# Case Study: An Antibody Fv against a Heavy-Metal-Associated Domain

Target, the heavy-metal-associated domain-containing protein from Acidobacteriota: MKAELNISGMHCESCAADIQETLAETAGVSYAQVSYNDRQAIVDFDENTVQQATILKKIQDLGYTATIAGELQSGVGA

Starting design, an antibody Fv with VH residues marked H: and VL residues marked L:, each chain numbered sequentially: VH: EVQLVESGGGVVQPGGSLRLSCAASGFTFDDEPMSWIRQAPGKGLEWVSGINHNGILTYYRDSVKGRFTISRDNSRKTLYLQMNSLRAEDTAVYYCARSEVEGTTRILFDYWGQGTTVTVSS VL: DIVMTQTPLSLPVTPGEPASISCRSNQDLTNKQGVNLLEWYLQKPGQSPRLLIYKASNRASGVPDRFSGSGAGTDFTLRISRVEAEDVGVYYCMQALKRPYTFGQGTKVDIK

A model of the two together, with the target as the first chain:
Amino acid sequence: MKAELNISGMHCESCAADIQETLAETAGVSYAQVSYNDRQAIVDFDENTVQQATILKKIQDLGYTATIAGELQSGVGA
Amino acid sequence: EVQLVESGGGVVQPGGSLRLSCAASGFTFDDEPMSWIRQAPGKGLEWVSGINHNGILTYYRDSVKGRFTISRDNSRKTLYLQMNSLRAEDTAVYYCARSEVEGTTRILFDYWGQGTTVTVSS
Amino acid sequence: DIVMTQTPLSLPVTPGEPASISCRSNQDLTNKQGVNLLEWYLQKPGQSPRLLIYKASNRASGVPDRFSGSGAGTDFTLRISRVEAEDVGVYYCMQALKRPYTFGQGTKVDIK
């Protein structure tokens, strides 16, 4: 499953790097790319291992706000 | 000019405590993750602990977990390492080091201090 | 923990000649974006370590172009095209993929 997130509260590239690294180290996440300039993240994850709510909470625990902008199919039909 | 200056090293007995400090200047300290790396006499480099730019995330190698505490005071541009329950194997020169971001990935340890010596000896 | 193995551990050199140091990991150092997270450091006698190479092949600021890094996955090489007397010291590779970050044991480069 692939999710597109809007992220607010990032002040520098180090903020985006923290989020990206935290998500990439999370079990069930196969891909994470965070863009400071676009205030966005793209996360590819196995919904049987990790839930979207868990992903959002991890970002919140770092001190940022994240909302779902959209969900994309990751090689699986709806 | 980026400068990192460690202090607080000394000689202690096993079971003792020390607090290391690293004073930072020449860059925006509040934006950068920091680490402590050590080097035992005549030995190689060993990463000890890391902390993210705002202090929310801390990391430790297993051999120091529960004994060492990394922290930072961004208003004073200072990194700390509180070392408790010291053991002989903790004897080393301790360096603080800065990380940087390039693109979407980190460059680890692009600047290092000159180190401070910790000796744990009975 | 990811284990980093350097060879050789001691490398006597003649100035003007090329030199190479090998670094191998027991795990693939490629991150999910396809970047090889391998760094090289030089610690000159009596000095702190200095970053030479990051992301396997990128020279850090101020590093002379006689230093180059190559390799991917688990096998990496640092090359010095023409060794100079100032290049003596201990060279370390380090994996930057996963905490704890781990260094190779070091390669001591000395003049013959």

The structures and the verdicts below are a prediction model's view of the interface; nothing here was measured in a laboratory.

## L:R99→A

Grafting L:R99→A onto the starting design, the first best design so far, is predicted to leave its grip on the target essentially unchanged. The starting design stays in place, with arginine at this position.

L:R99 sits in CDR-L3, where its positive side chain forms salt bridges with the target's E21 and E25, both on a helix. Alanine has no charge and makes no steady contact with the target. The loss of two ionic contacts would normally look costly, so the flat result suggests that this arginine contributes little to the predicted binding in this context.

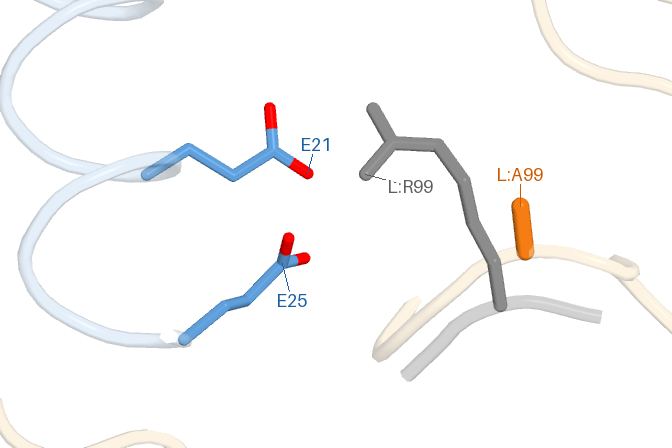
Close-up of L:R99→A near target residues E21 and E25, with the old side chain in gray, the new one in orange and the target's residues in blue. Only one of the repeated predictions is pictured each time, with dashes for its possible hydrogen bonds; only those that persist from model to model count as bonds in the text.

## H:P33→H with L:Q33→M

Entry type: variant. Change: H:P33→H and L:Q33→M together. Verdict: predicted to be about neutral for binding. Neither mutation is carried forward.

H:P33, in CDR-H1, only grazes the target's S14, and histidine does the same. The light-chain change is more visible. In CDR-L1, the side chain of L:Q33 hydrogen-bonds to the backbone of the target's A32, while methionine, which is nonpolar, keeps only a slight contact with the target's Q33. Elsewhere, H:H53 gives up its packing against S14 and gains a hydrogen bond to Y64. These gains and losses may offset one another, but with two mutations made together, their separate effects cannot be told apart.

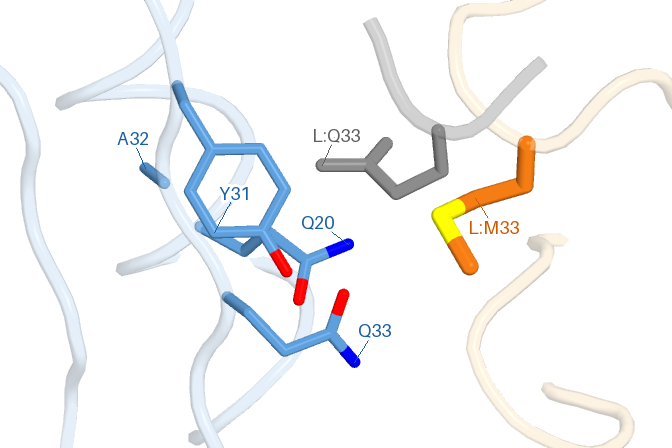
Close-up of L:Q33→M near target residues Q20, Y31, A32 and Q33.

## L:K32→Q

The modeled complex suggests that L:K32→Q, versus the best design so far, tightens binding to the target by a large margin. The mutation is kept, and this variant becomes the new best.

L:K32 lies in CDR-L1, and its side chain hydrogen-bonds to the backbone of the target's A24 and V29. Glutamine takes up a broader set of contacts: it packs against A24, S30 and Y31 and hydrogen-bonds to the backbone of S30 and A32. There are gains elsewhere too. H:T104 hydrogen-bonds to the target's Q33, H:R106 packs against E21, and L:Q33 hydrogen-bonds to Q20. A plausible reading is that a polar, uncharged side chain suits this stretch of exposed strand backbone better than a charged one.

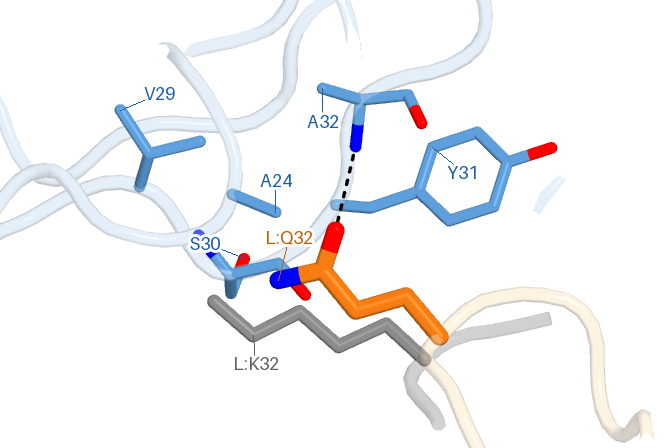
Close-up of L:K32→Q near target residues A24, V29, S30, Y31 and A32.

## H:P33→R

H:P33→R is likely a wash: the predicted binding is about the same as that of the best design so far, which keeps its proline.

The local change is substantial. Proline only grazes the target's S14, whereas arginine forms salt bridges with D18 and E21. At the same time, H:R106 in CDR-H3 loses its own salt bridge with D18. The new positive charge may therefore be partly replacing an existing ionic contact rather than adding to it.

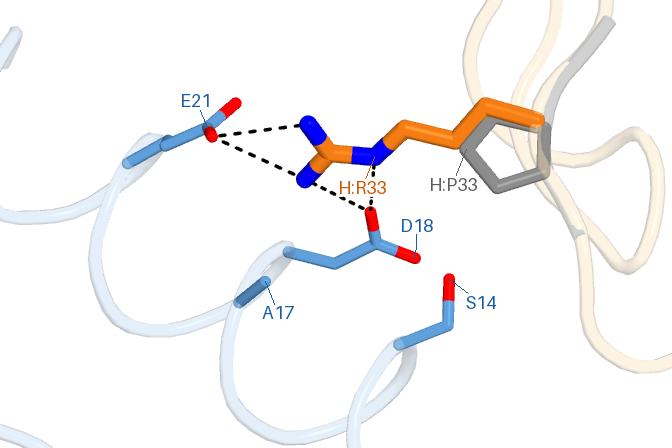
Close-up of H:P33→R near target residues S14, A17, D18 and E21.

## H:D31→E with H:E32→K

Grafting H:D31→E and H:E32→K onto the best design so far is predicted to improve its grip on the target. Both mutations are carried forward.

The two residues are neighbors in CDR-H1. H:D31 packs against the target's C12. Glutamate, one carbon longer with the same charge, keeps that packing, and its backbone also hydrogen-bonds to S14. H:E32 has no steady contact with the target, and the lysine that replaces it reaches S14 only lightly. In CDR-H3, H:T104 now packs against A17 but loses its hydrogen bond to the target's Q33. The contact changes are modest and mixed, so they do not fully explain the gain, and it belongs to the pair rather than to either mutation.

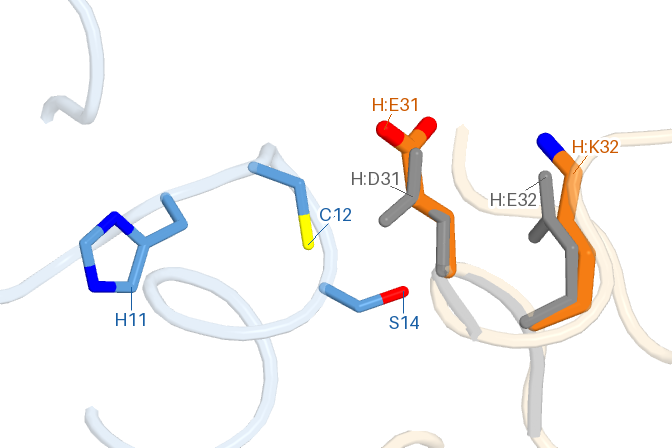
Close-up of H:D31→E and H:E32→K near target residues H11, C12 and S14.

## H:N54→L with H:E102→G

Entry type: variant. Change: H:N54→L and H:E102→G together. Verdict: predicted to be stabilizing for binding. This variant becomes the best design so far.

H:N54, in CDR-H2, makes slight contact with the target's Y64, and leucine does no more. H:E102, in CDR-H3, has no steady contact, while glycine at that position lightly touches E13. The wider loop changes as well: the backbone of H:G103 hydrogen-bonds to E13, while H:V101 loses its packing on E13 and H:T104 loses its packing on A16 and A17. In the light chain, L:Q33 now packs against Y31. Removing a negative charge close to the acidic E13 may help, but this variant does not separate that effect from the leucine's.

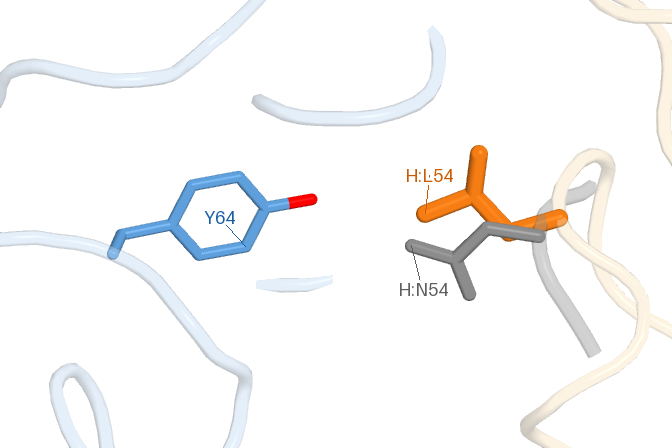
Close-up of H:N54→L near target residue Y64.

## H:H53→F

The modeled complex suggests that H:H53→F, versus the best design so far, loosens binding to the target severely. The histidine is retained.

H:H53 is in CDR-H2 and packs against the target's S14 and C15. Phenylalanine touches more of the target, packing against C12, S14, C15 and D18, and H:V101 gains packing on E13. In exchange, H:L57 loses its packing on D18, and L:Q33 loses its packing on the target's Q33. A nonpolar ring is a poor chemical match for the charged D18, which may be part of the problem, but the contacts alone do not account for so large a drop. More contact here does not mean better predicted binding.

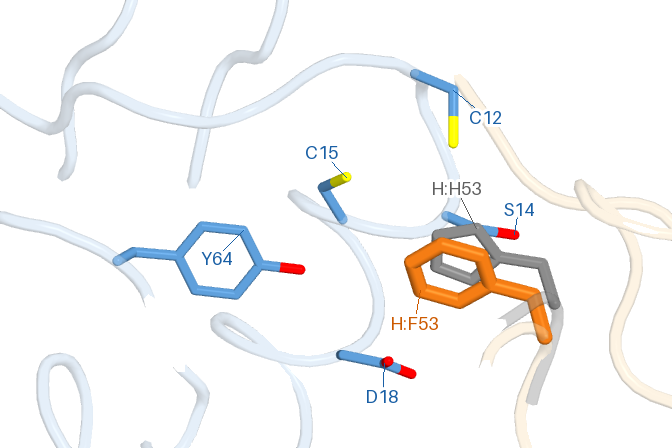
Close-up of H:H53→F near target residues C12, S14, C15, D18 and Y64.

## L:Q32→V

L:Q32→V is likely a serious setback, with predicted binding far worse than that of the best design so far. Glutamine stays.

In the current best, L:Q32 packs against the target's A24, S30 and Y31, and its side chain hydrogen-bonds to the backbone of V29, S30 and A32. Valine keeps only the packing against Y31. Its side chain is nonpolar and cannot form hydrogen bonds, which probably explains much of the loss.

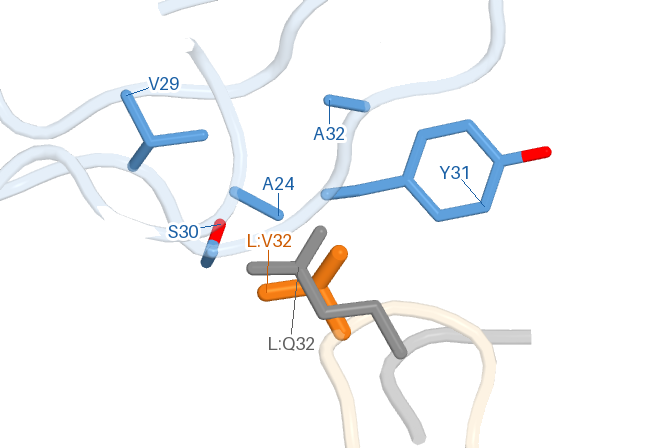
Close-up of L:Q32→V near target residues A24, V29, S30, Y31 and A32.

## H:L57→Y

Grafting H:L57→Y onto the best design so far is predicted to loosen its grip on the target. The leucine is kept.

H:L57, in CDR-H2, packs against the target's D18 and L62. Tyrosine still packs against L62 but no longer against D18. The larger, more polar ring appears to suit this spot less well than leucine's compact, greasy side chain.

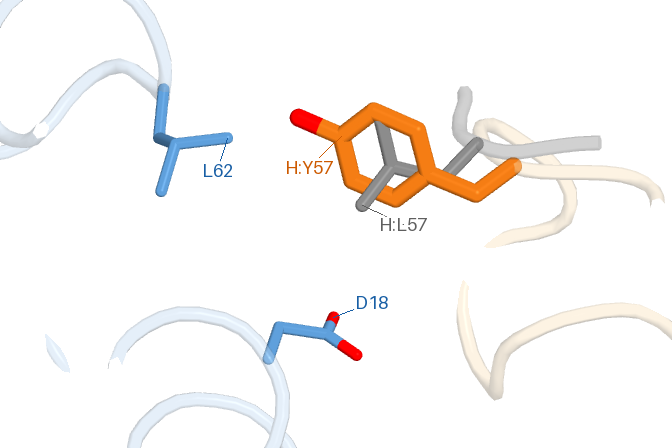
Close-up of H:L57→Y near target residues D18 and L62.

## L:Q32→S

Entry type: variant. Change: L:Q32→S. Verdict: predicted to be destabilizing for binding. The best design so far is unchanged.

Serine retains the packing against the target's Y31 but loses the contacts with A24 and S30, along with the hydrogen bonds to the backbone of V29, S30 and A32. The neighboring L:Q33 also loses its packing on the target's Q33. Serine is polar, as glutamine is, but much shorter, so polarity without reach seems insufficient here.

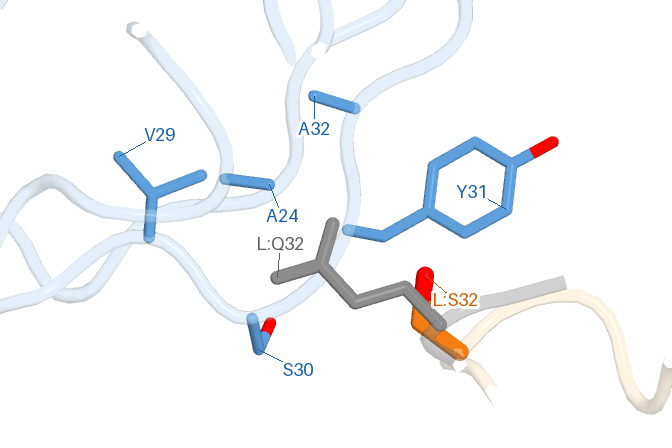
Close-up of L:Q32→S near target residues A24, V29, S30, Y31 and A32.

## L:Q32→M with L:Q33→V

The modeled complex suggests that L:Q32→M and L:Q33→V together, versus the best design so far, loosen binding to the target. Neither is carried forward.

Methionine at L:32 packs well, against the target's A24, V29, S30 and Y31, but makes none of glutamine's hydrogen bonds to the strand backbone. Valine at L:33 still packs against Y31 and the target's Q33, yet loses the side-chain hydrogen bonds to the backbone of A32 and to Q33. Both replacements preserve nonpolar contact and give up polar contact, which probably accounts for the decline, though the share due to each is unknown.

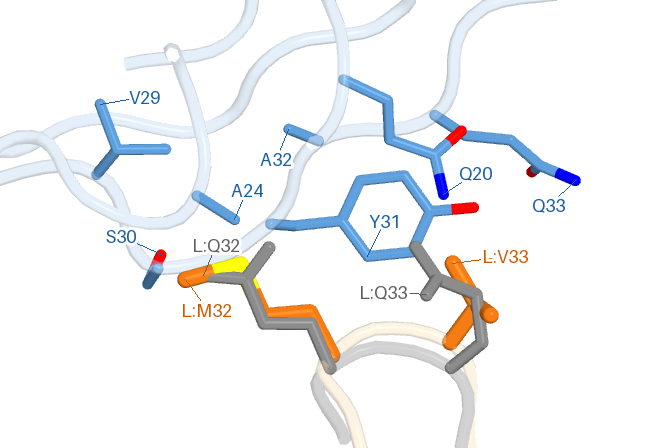
Close-up of L:Q32→M and L:Q33→V near target residues Q20, A24, V29, S30, Y31, A32 and Q33.

## H:R106→K

H:R106→K is likely an improvement on the best design so far, and it is carried forward.

By this stage H:R106, in CDR-H3, has no steady contact with the target. Lysine in its place forms a salt bridge with E21. The backbone of nearby H:G103 also gains hydrogen bonds to Q20 and Q33 of the target. Both side chains are positively charged, so charge alone cannot explain the difference; lysine's different size and shape may fit the loop better.

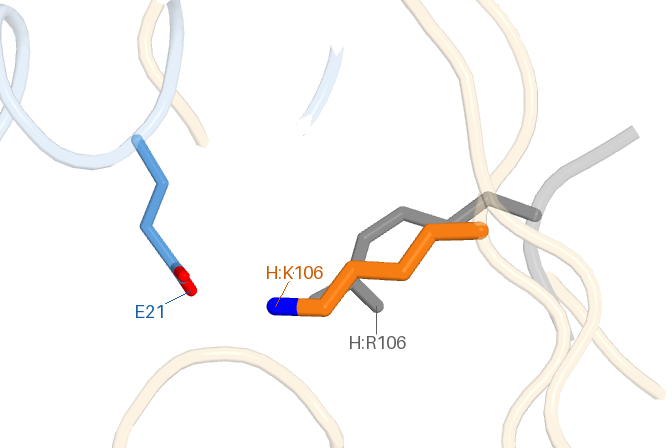
Close-up of H:R106→K near target residue E21.

## H:K106→T

Grafting H:K106→T onto the best design so far is predicted to loosen its grip on the target greatly. Lysine remains.

Threonine is uncharged and makes no steady contact, so the salt bridge with the target's E21 disappears. The backbone of H:G103 also loses its hydrogen bond to E13. H:T105 gains packing against A17 and a hydrogen bond to Q20, but these do not appear to compensate for the loss of a positive charge opposite E21.

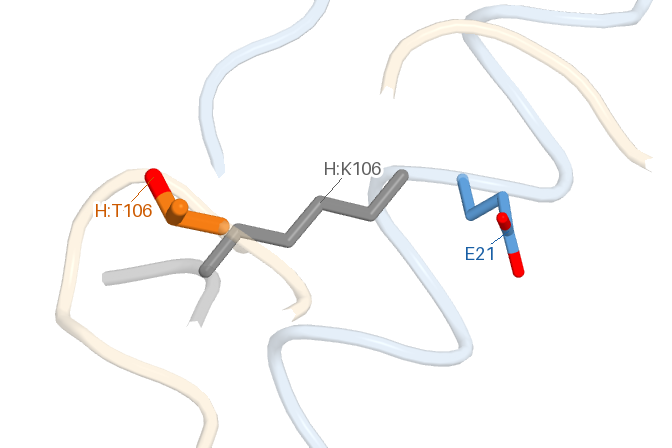
Close-up of H:K106→T near target residue E21.

## H:N52→G with L:Q32→V

Entry type: variant. Change: H:N52→G and L:Q32→V together. Verdict: predicted to be strongly destabilizing for binding. Both original residues stay.

H:N52, in CDR-H2, hydrogen-bonds to the target's D18, and glycine has no side chain with which to replace that bond. L:Q32 provides the packing and backbone hydrogen bonds already described. The model does not place either new residue reliably, so no replacement contacts can be read from it. Valine at L:32 was also far worse when tried alone, which leaves the cost of H:N52→G itself unresolved.

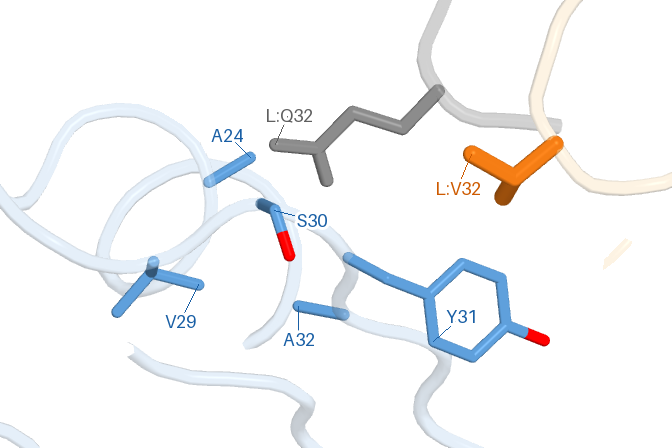
Close-up of L:Q32→V near target residues A24, V29, S30, Y31 and A32.

## H:G102→E

The modeled complex suggests that H:G102→E, versus the best design so far, loosens binding to the target. Glycine is retained.

H:G102 lightly touches the target's E13 and A17, and glutamate keeps only the slight contact with E13. H:V101 trades packing on A17 for packing on E13, and H:T104 gains packing on A16 and A17. Meanwhile, the backbone of H:G103 loses its hydrogen bonds to Q20 and Q33. Placing a negative side chain beside the acidic E13 is probably unfavorable.

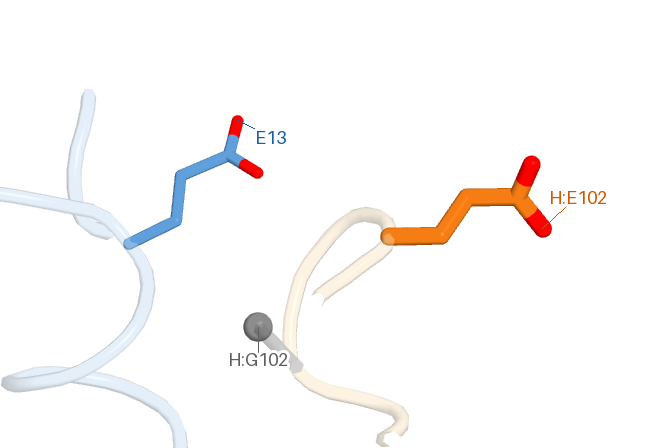
Close-up of H:G102→E near target residue E13, with the old binder laid onto the new pose.

## The best design overall

The variant completed by H:R106→K is the best overall, and its predicted binding is far better than the starting design's. It carries L:K32→Q, H:D31→E, H:E32→K, H:N54→L, H:E102→G and H:R106→K.

Final design: VH: EVQLVESGGGVVQPGGSLRLSCAASGFTFDEKPMSWIRQAPGKGLEWVSGINHLGILTYYRDSVKGRFTISRDNSRKTLYLQMNSLRAEDTAVYYCARSEVGGTTKILFDYWGQGTTVTVSS VL: DIVMTQTPLSLPVTPGEPASISCRSNQDLTNQQGVNLLEWYLQKPGQSPRLLIYKASNRASGVPDRFSGSGAGTDFTLRISRVEAEDVGVYYCMQALKRPYTFGQGTKVDIK

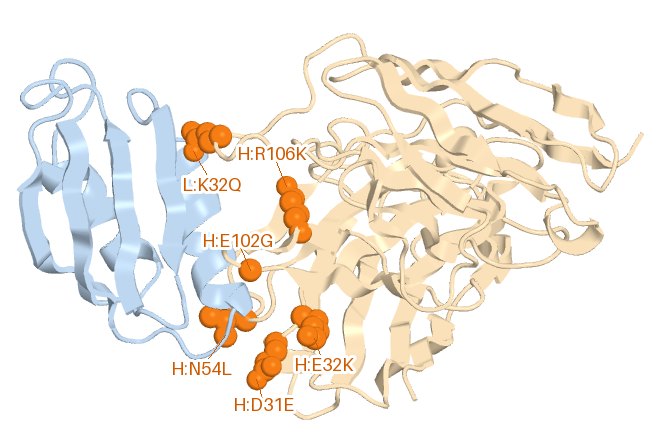
The whole final complex, with the target in pale blue, the binder in pale orange and the side chains that differ from the start as orange spheres.

## What this target wants from a binder

The predictions favor a binder that meets the target's strand backbone with a polar side chain of sufficient length. L:32 is the clearest case. Glutamine outperforms lysine, valine and serine there, and the variant containing methionine also falls short. Beside it, L:Q33 offers useful polar contacts, but its replacements were only tried alongside other mutations, so its own weight is uncertain.

Facing the acidic helix, the predictions favor lysine at H:106, paired with E21; arginine does less well and threonine much worse. Positive charge is not rewarded everywhere, since arginine at H:33 brings no gain and L:R99 could be lost from the starting design at little cost. Negative charge at H:102, near E13, is best avoided.

In CDR-H2, leucine suits H:57, next to L62, better than tyrosine, and histidine at H:53 is strongly preferred to phenylalanine. Asparagine at H:52 is worth keeping for its hydrogen bond to D18, though its importance has not been isolated. The glutamate and lysine at H:31 and H:32 are favored as a pair, and leucine at H:54 only in company with glycine at H:102. Above all, added bulk or contact is no substitute for matching chemistry.